The target is a putative nucleic acid-binding Zn ribbon protein from Leucobacter.

Target sequence: MLESVVVDMGWSSELEQARIIEEWPAFVGTATAEHTTVTGIRDGVLEIQCDSTTWATELRRLRAEMLTRLLTEYPDSEIRDLRFRAPGAPSWRHGPRVVPGRGPRDTYG

Starting antibody Fv, with heavy chain (HC) and light chain (LC) each numbered sequentially: VH: QVQLVQSGAEVKKPGASVKVSCKAFGYTFTSSASHWVRQAPGQGLEWVGWIKPDSGKTNYAQKFQGRVTMTRDTSISTAYMELSRLRSDDTAVYYCARPPEGSVYPAIWGQGTMVTVSS VL: DIQMTQSPSSVSASVGDRVTIACRASESTSFVINWYQQRPGKAPQLLIYADSNLQSGVPSRFSGSGSGTDFTLTINSLQPEDFATYYCQQYYDKLYTFGGGTKLEIK

Modelled complex:
């Protein structure tokens, strides 16, 4: 006899991180959501691609306030920071060829 | 309306332990972390650590790892900090502090507990 | 560990003066800066959270600013009740670190 048991042990941070991604438009509001895309969460860093340098610059000024709100609204998420990227800096070439379970390639050079 | 009331002053010898209590009134005890911060006479503030009352999870400053234990009793809305292997430079006022509801940064402080370590 | 350096360690000023207190982190990393006031014999009080936000009940003459490694607290028209010690406090990944403090004394 084998049975699958859904165990909610140590998964609360992953579930809360999934909520952040899903609820991003509600969290930041419609105007900001139209100019941003959550590209992932890696080692507790919420990565956000902005569609302009202006948006990236303005959101970076609000980083501490946004992080404080994330800690308040998602207390079990294990989020430690937000990273806002401006357009025009390609950092990857062939992401889908990597082994499943590896995140997007994080390159800056 | 929110109050944190701490246990009374303690005098200890080097090598002993001390346990300070912090009882919360006027809000849900389990909703936010309880912090401990100390201040030696004439010196600045030094963060010791926090405990989340609902889970019992703790996080300690590196300096206190292995000497501090934080616990809680949710049935009486009380957090505890125990510091072991006391030395004279542990002489300080020990404060508990908590965020207000809906916040993550400490803003509600206890009155402080003087712990004196002398031979 | 990220070190917090606070300057000056003390400052003398007169009522009505503008005072600026600096806090510098040893590394540029993903942290938040809060500011606390402590009057003699009293517990600390939160003034500024998340770099620049005024805590409820704090007068608007207090302001916080900064980014990267350099942060400041400014008091724009010093009042008699403002003579106290001020601490910056860093939050980083569940850890809290206070600066060394700045004692603001009446001239």
């Amino acid at each position: 006899m084998l049975e699958s048991v859904v165990v909610d042990m140590g998964w609360s941070s992953e579930l809360e991180q999934a909520r952040i991604i899903e609820e991003w438009p509600a969290f930041v509001g419609t105007a900001t959501a139209e100019h941003t895309t959550v590209t992932g969460i890696r080692d507790g860093v919420l990565e956000i691609q902005c569609d302009s340098t202006t948006w990236a610059t303005e959101l970076r000024r609000l980083r501490a306030e946004m992080l404080t709100r994330l800690l308040t609204e998602y207390p079990d998420s294990e989020i430690r920071d937000l990273r806002f990227r401006a357009p025009g800096a390609p950092s990857w070439r062939h992401g889908p060829r990597v082994v499943p379970g590896r995140g997007p390639r994080d390159t800056y050079g | 309306q929110v109050q944190l009331v701490q246990s009374g002053a303690e005098v200890k010898k080097p090598g002993a332990s001390v346990k300070v209590s912090c009882k919360a009134f006027g809000y849900t005890f389990t909703s936010s972390a309880s912090h401990w911060v100390r201040q030696a006479p004439g010196q600045g503030l030094e963060w010791v650590g926090w405990i989340k009352p609902d889970s019992g999870k703790t996080n300690y400053a590196q300096k206190f790892q292995g000497r501090v234990t934080m616990t809680r009793d949710t049935s009486i809305s009380t957090a505890y900090m125990e510091l072991s292997r006391l030395r004279s430079d542990d002489t300080a006022v020990y404060y508990c502090a908590r965020p207000p509801e809906g916040s993550v940064y400490p803003a509600i402080w206890g009155q402080g507990t003087m712990v004196t370590v002398s031979s | 560990d990220i070190q917090m350096t606070q300057s000056p360690s003390s400052v003398s000023a007169s009522v009505g003066d503008r005072v600026t207190i600096a806090c510098r982190a040893s590394e540029s990393t993903s942290f938040v800066i809060n500011w606390y006031q402590q009057r003699p014999g009293k517990a600390p009080q939160l003034l500024i959270y998340a770099d620049s936000n005024l805590q409820s009940g704090v007068p608007s003459r207090f302001s916080g600013s900064g980014s990267g490694t350099d942060f400041t607290l400014t008091i724009n028209s010093l009042q008699p009740e403002d003579f106290a010690t001020y601490y910056c406090q860093q939050y980083y990944d569940k850890l809290y670190t206070f600066g060394g403090g700045t004692k603001l004394e009446i001239k």

Every structure and outcome here is predicted, and none comes from a measurement.

## Step 1: LC S30→D

Relative to the starting design, LC S30→D is predicted to weaken the association with the target greatly. In CDR-L1, the serine rests against target D81 and forms a hydrogen bond with it. With aspartate there, the model finds no reliable binding pose. A likely reason is that a hydroxyl suited to the target's carboxylate gives way to a second negative charge, which repels it. The serine stays.

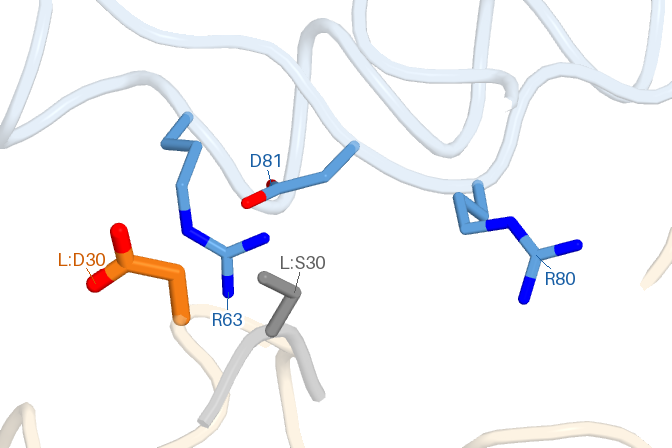
LC S30→D is overlaid on the earlier design's pose near target R63, R80 and D81, with the old side chain in gray, the new one in orange and target residues in blue. Only one of the repeated predictions is pictured each time, with dashes for its possible hydrogen bonds; the text goes by what most predictions agree on, which may be fewer bonds.

## Step 2: HC K52→R

If the binder acquires HC K52→R, the complex is expected to be more stable than that of the starting design. The CDR-H2 lysine only grazes target P75, whereas arginine donates a hydrogen bond to the P75 backbone and forms a salt bridge with target D76. Both side chains are positive, so the gain probably comes from arginine's longer reach and its broad guanidinium group, which can engage neighboring acceptors together. This variant becomes the best design so far.

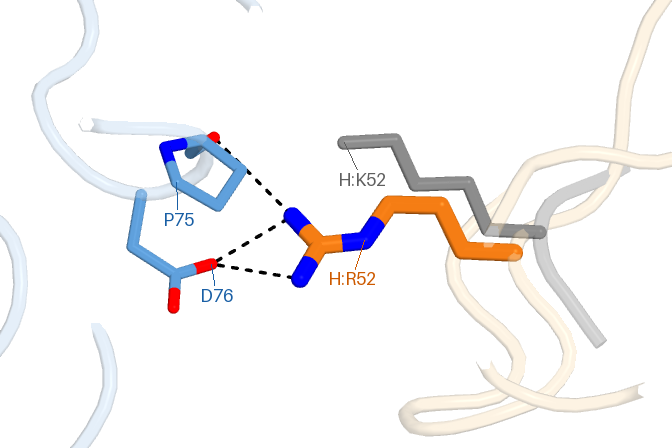
HC K52→R is shown with target P75 and D76.

## Step 3: HC R52→D

For HC R52→D, the model expects binding to fall far below that of the best design so far. Arginine's bonds to the target P75 backbone and to D76 depend on hydrogen bond donors and a positive charge, and aspartate offers neither. The variant cannot be placed on the target with confidence. Repulsion from D76 may add to the loss. HC R52 is retained.

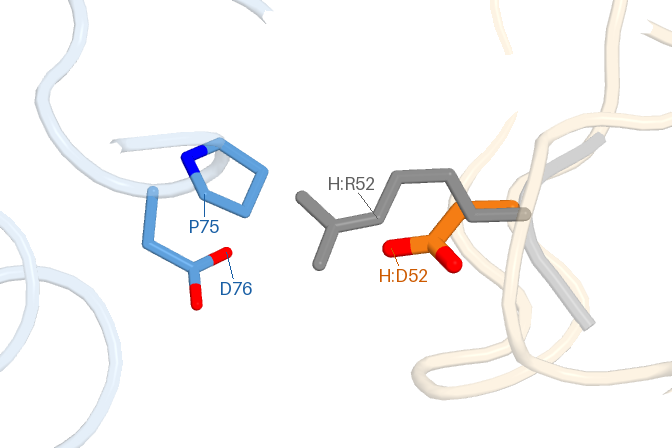
HC R52→D is superimposed on the earlier pose beside target P75 and D76.

## Step 4: LC L95→S

With the best design so far as the baseline, LC L95→S sharply lowers predicted affinity. This CDR-L3 leucine has no consistent contact with the target, yet the serine variant has no dependable pose, so direct contacts do not explain the result. The leucine may support the loop's shape or the packing between HC and LC in a way that a small polar residue cannot. The substitution is dropped.

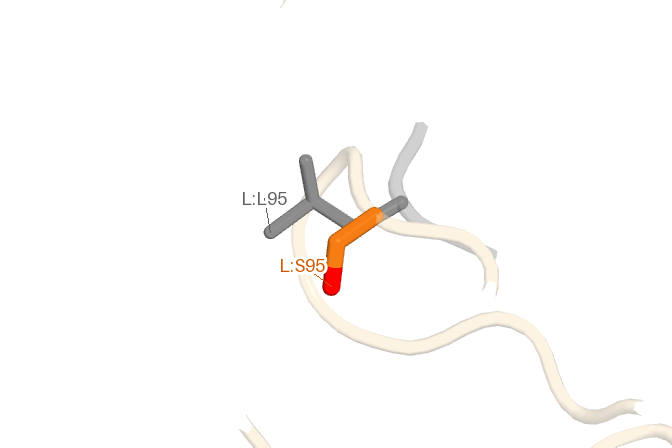
LC L95→S is laid onto the earlier pose, with no target residue close enough to draw.

## Step 5: LC S30→D alongside HC R52

The LC S30→D variant, now made with HC R52 present, is predicted to bind far less avidly than the best design so far. It again removes the serine that hydrogen-bonds to target D81, and again no convincing pose emerges. The contacts gained in CDR-H2 apparently cannot offset an acid facing an acid at CDR-L1. LC S30 remains.

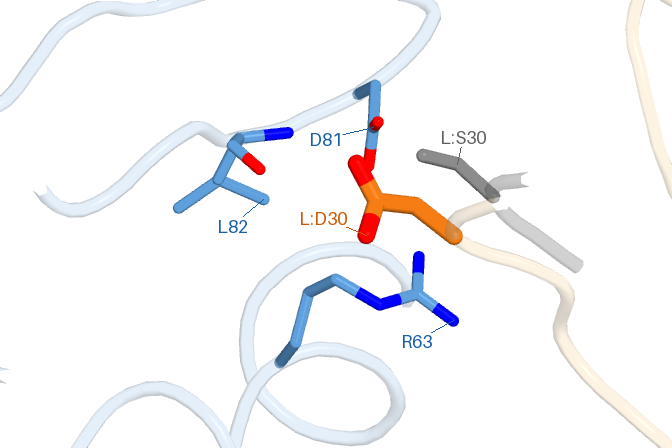
LC S30→D is overlaid on the earlier pose near target R63, D81 and L82.

## Step 6: LC A50→N

Compared with the best design so far, LC A50→N greatly weakens the modelled association. The CDR-L2 alanine sits against A64 in a target helix, and the asparagine variant yields no trustworthy pose. Contact between two alanines suggests a very close approach, with little room for a larger amide that also needs hydrogen bond partners. The alanine is kept.

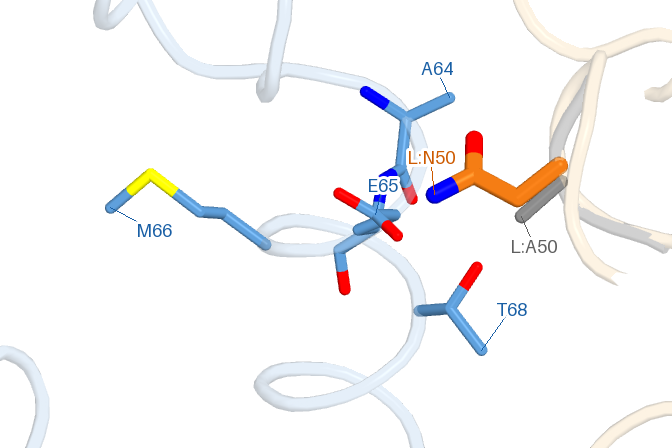
LC A50→N is superimposed on the earlier pose with target A64, E65, M66 and T68.

## Step 7: LC D51→T

Should the binder take on LC D51→T, the computed complex is much less stable than that of the best design so far. This CDR-L2 aspartate also lies against target A64, and with threonine the binding pose becomes uncertain. A contact with alanine does not explain a preference for aspartate. Threonine's branching near the backbone may fit poorly, or aspartate may help hold the loop's turn. LC D51 stays.

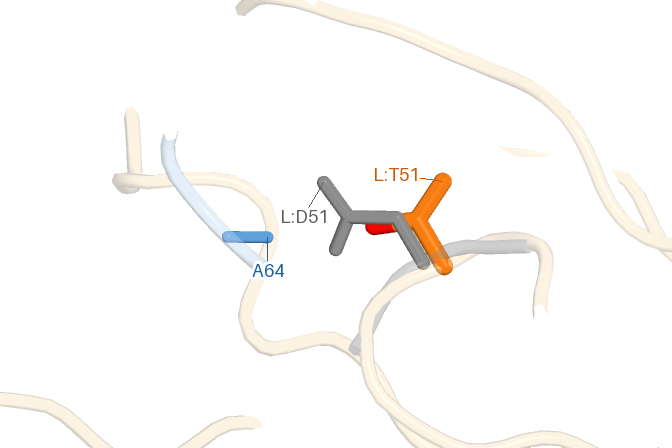
LC D51→T is laid onto the earlier pose next to target A64.

## Step 8: LC N53→K

With LC N53→K, the model expects binding to rise above that of the best design so far. The CDR-L2 asparagine makes only glancing contact with E65 on the target helix. Lysine lies against that glutamate and forms a salt bridge with it. Its longer chain plausibly spans the gap and brings a complementary charge within reach. LC K53 is carried forward with HC R52.

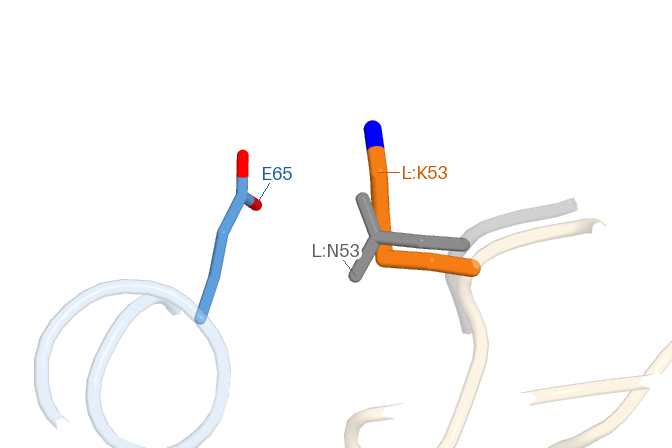
LC N53→K is shown with target E65.

## Step 9: HC S103→N

Taking the best design so far as the baseline, HC S103→N leaves predicted affinity about level. The CDR-H3 serine brushes target T72, and asparagine brushes both T68 and T72. The amide gains no hydrogen bond to either threonine, which suggests that this side chain lies at the margin of the interface. The substitution is not adopted.

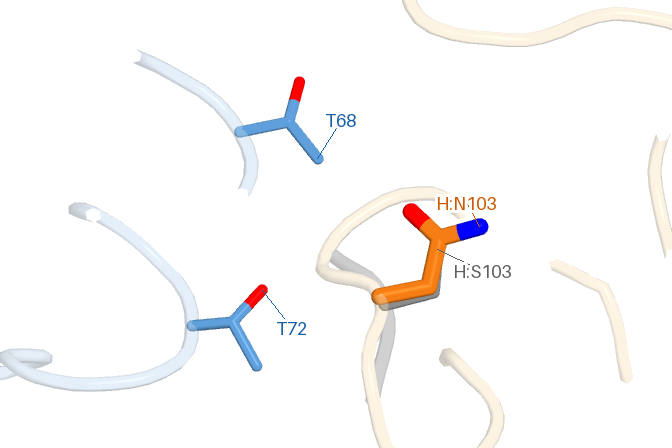
HC S103→N is shown with target T68 and T72.

## Step 10: LC D51→W

The LC D51→W variant is expected to bind much less avidly than the best design so far. Where aspartate fits against target A64, tryptophan leaves the model without a reliable pose. Its large ring may crowd the helix. However, the much smaller threonine also fares badly, so bulk is unlikely to be the whole explanation, and aspartate's particular shape or charge may matter. The aspartate is retained.

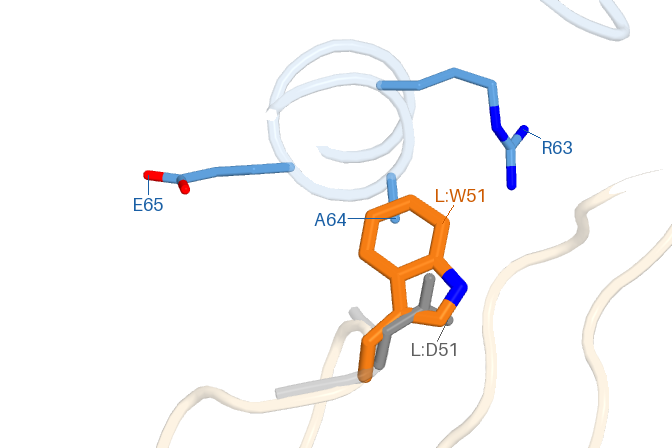
LC D51→W is overlaid on the earlier pose near target R63, A64 and E65.

## Step 11: LC Y91→P

Against the best design so far, LC Y91→P severely weakens the predicted association. The CDR-L3 tyrosine presses against L71, a hydrophobic residue on the target helix, and the proline variant has no well-defined pose. Proline removes the aromatic ring and also restricts the backbone. Either effect could be responsible, and this step cannot separate them. The tyrosine stays.

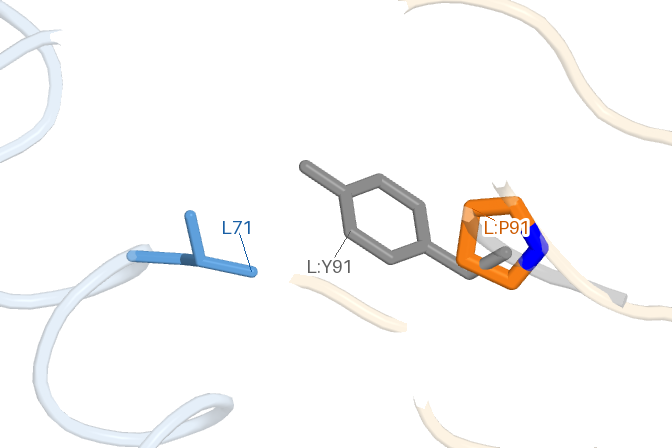
LC Y91→P is superimposed on the earlier pose beside target L71.

## Step 12: HC K57→L

Assuming the binder acquires HC K57→L, the modelled complex is about as stable as that of the best design so far. The CDR-H2 lysine forms a salt bridge with target E78, while leucine has no lasting target contact. The bridge therefore seems to contribute little, perhaps because LC K94 can also pair with E78. With no gain from the change, HC K57 remains.

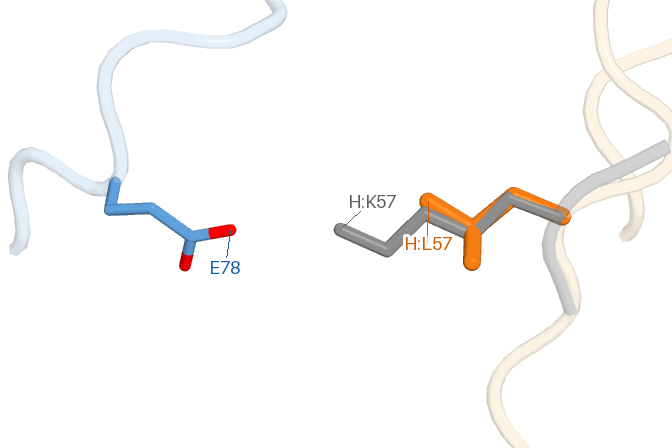
HC K57→L is shown with target E78.

## Step 13: LC Y91→N

For LC Y91→N, the model expects binding to drop steeply from that of the best design so far. The tyrosine that meets target L71 is replaced by a short polar amide, and no credible pose results. Asparagine lacks proline's backbone restriction, so the two variants together point to loss of the large aromatic surface as the likely shared cause. LC Y91 is kept.

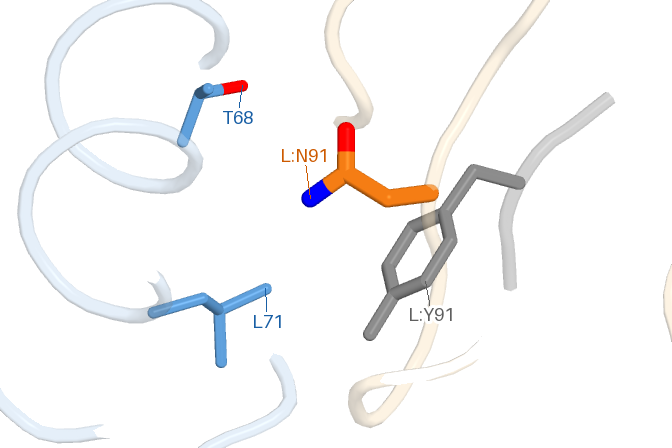
LC Y91→N is shown with target T68 and L71.

## Step 14: HC V104→I

With the best design so far as the reference, HC V104→I raises computed affinity. Valine and isoleucine at this CDR-H3 position both nestle against target L71, so the gain involves no new partner. Isoleucine keeps the branched, hydrophobic character and adds one carbon, which probably fills the space beside the leucine more completely. HC I104 is carried forward with HC R52 and LC K53.

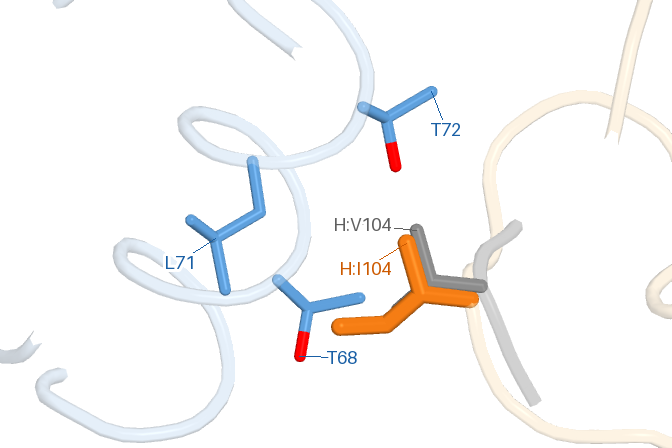
HC V104→I is shown with target T68, L71 and T72.

## Step 15: HC R52→V

The HC R52→V variant is predicted to bind far less avidly than the best design so far. At this stage the arginine's contact is its salt bridge with target D76. Valine is short and uncharged, cannot form that bridge, and gives no dependable pose. Since a neutral residue fares badly as well as an acidic one, losing the long positive side chain seems costly even without repulsion. The arginine stays.

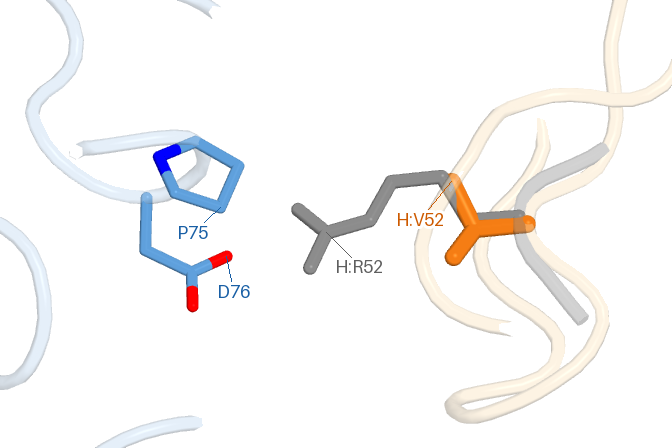
HC R52→V is laid onto the earlier pose beside target P75 and D76.

## Step 16: HC S103→L

Relative to the best design so far, HC S103→L leaves the predicted association essentially unchanged. Serine now skims target T68 and T72, and leucine does the same despite its larger hydrophobic surface. Together with the asparagine result, this suggests that the target asks little of this side chain. The serine is retained.

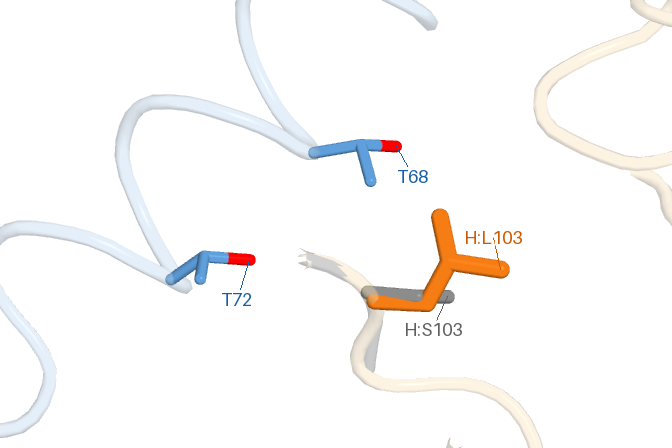
HC S103→L is shown with target T68 and T72.

## The final design and what the target favors

The best design overall carries HC K52→R + HC V104→I + LC N53→K. It is predicted to bind far better than the starting design, and its interface is modelled with confidence.

Final sequence: VH: QVQLVQSGAEVKKPGASVKVSCKAFGYTFTSSASHWVRQAPGQGLEWVGWIRPDSGKTNYAQKFQGRVTMTRDTSISTAYMELSRLRSDDTAVYYCARPPEGSIYPAIWGQGTMVTVSS VL: DIQMTQSPSSVSASVGDRVTIACRASESTSFVINWYQQRPGKAPQLLIYADSKLQSGVPSRFSGSGSGTDFTLTINSLQPEDFATYYCQQYYDKLYTFGGGTKLEIK

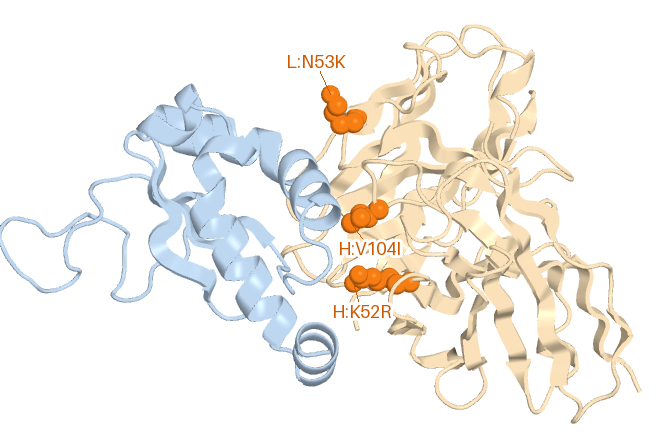
The whole final complex is shown with the target in pale blue, the binder in pale orange and the side chains that differ from the start as orange spheres.

Along the target helix, the predictions favor close, well-fitted packing. Target L71 is best met by an aromatic residue at LC 91 and a branched hydrophobic one at HC 104, with isoleucine ahead of valine. Target A64 lies against LC V32, A50 and D51, and the variants favor keeping the small alanine at LC 50 and the aspartate at LC 51. HC Y105 hydrogen-bonds to target T68, and LC F31 has a backbone hydrogen bond with target R63, though neither position is varied here.

Around that helix, the predictions favor partners for the target's acidic residues: arginine at HC 52 for D76, lysine at LC 53 for E65, and a neutral serine hydroxyl at LC 30 for D81. In the final model, LC K94 also pairs with target E78, while LC Y92 hydrogen-bonds to target R80 and LC D93 rests against it. The individual contributions of these last three binder residues are untested.

The predictions disfavor acids opposite target D76 or D81, valine at HC 52, a larger polar residue at LC 50, threonine or tryptophan at LC 51, and loss of the ring at LC 91. They also favor keeping LC L95, despite its lack of steady target contact. HC 57 and HC 103 accept the substitutions tried, with little predicted gain or loss.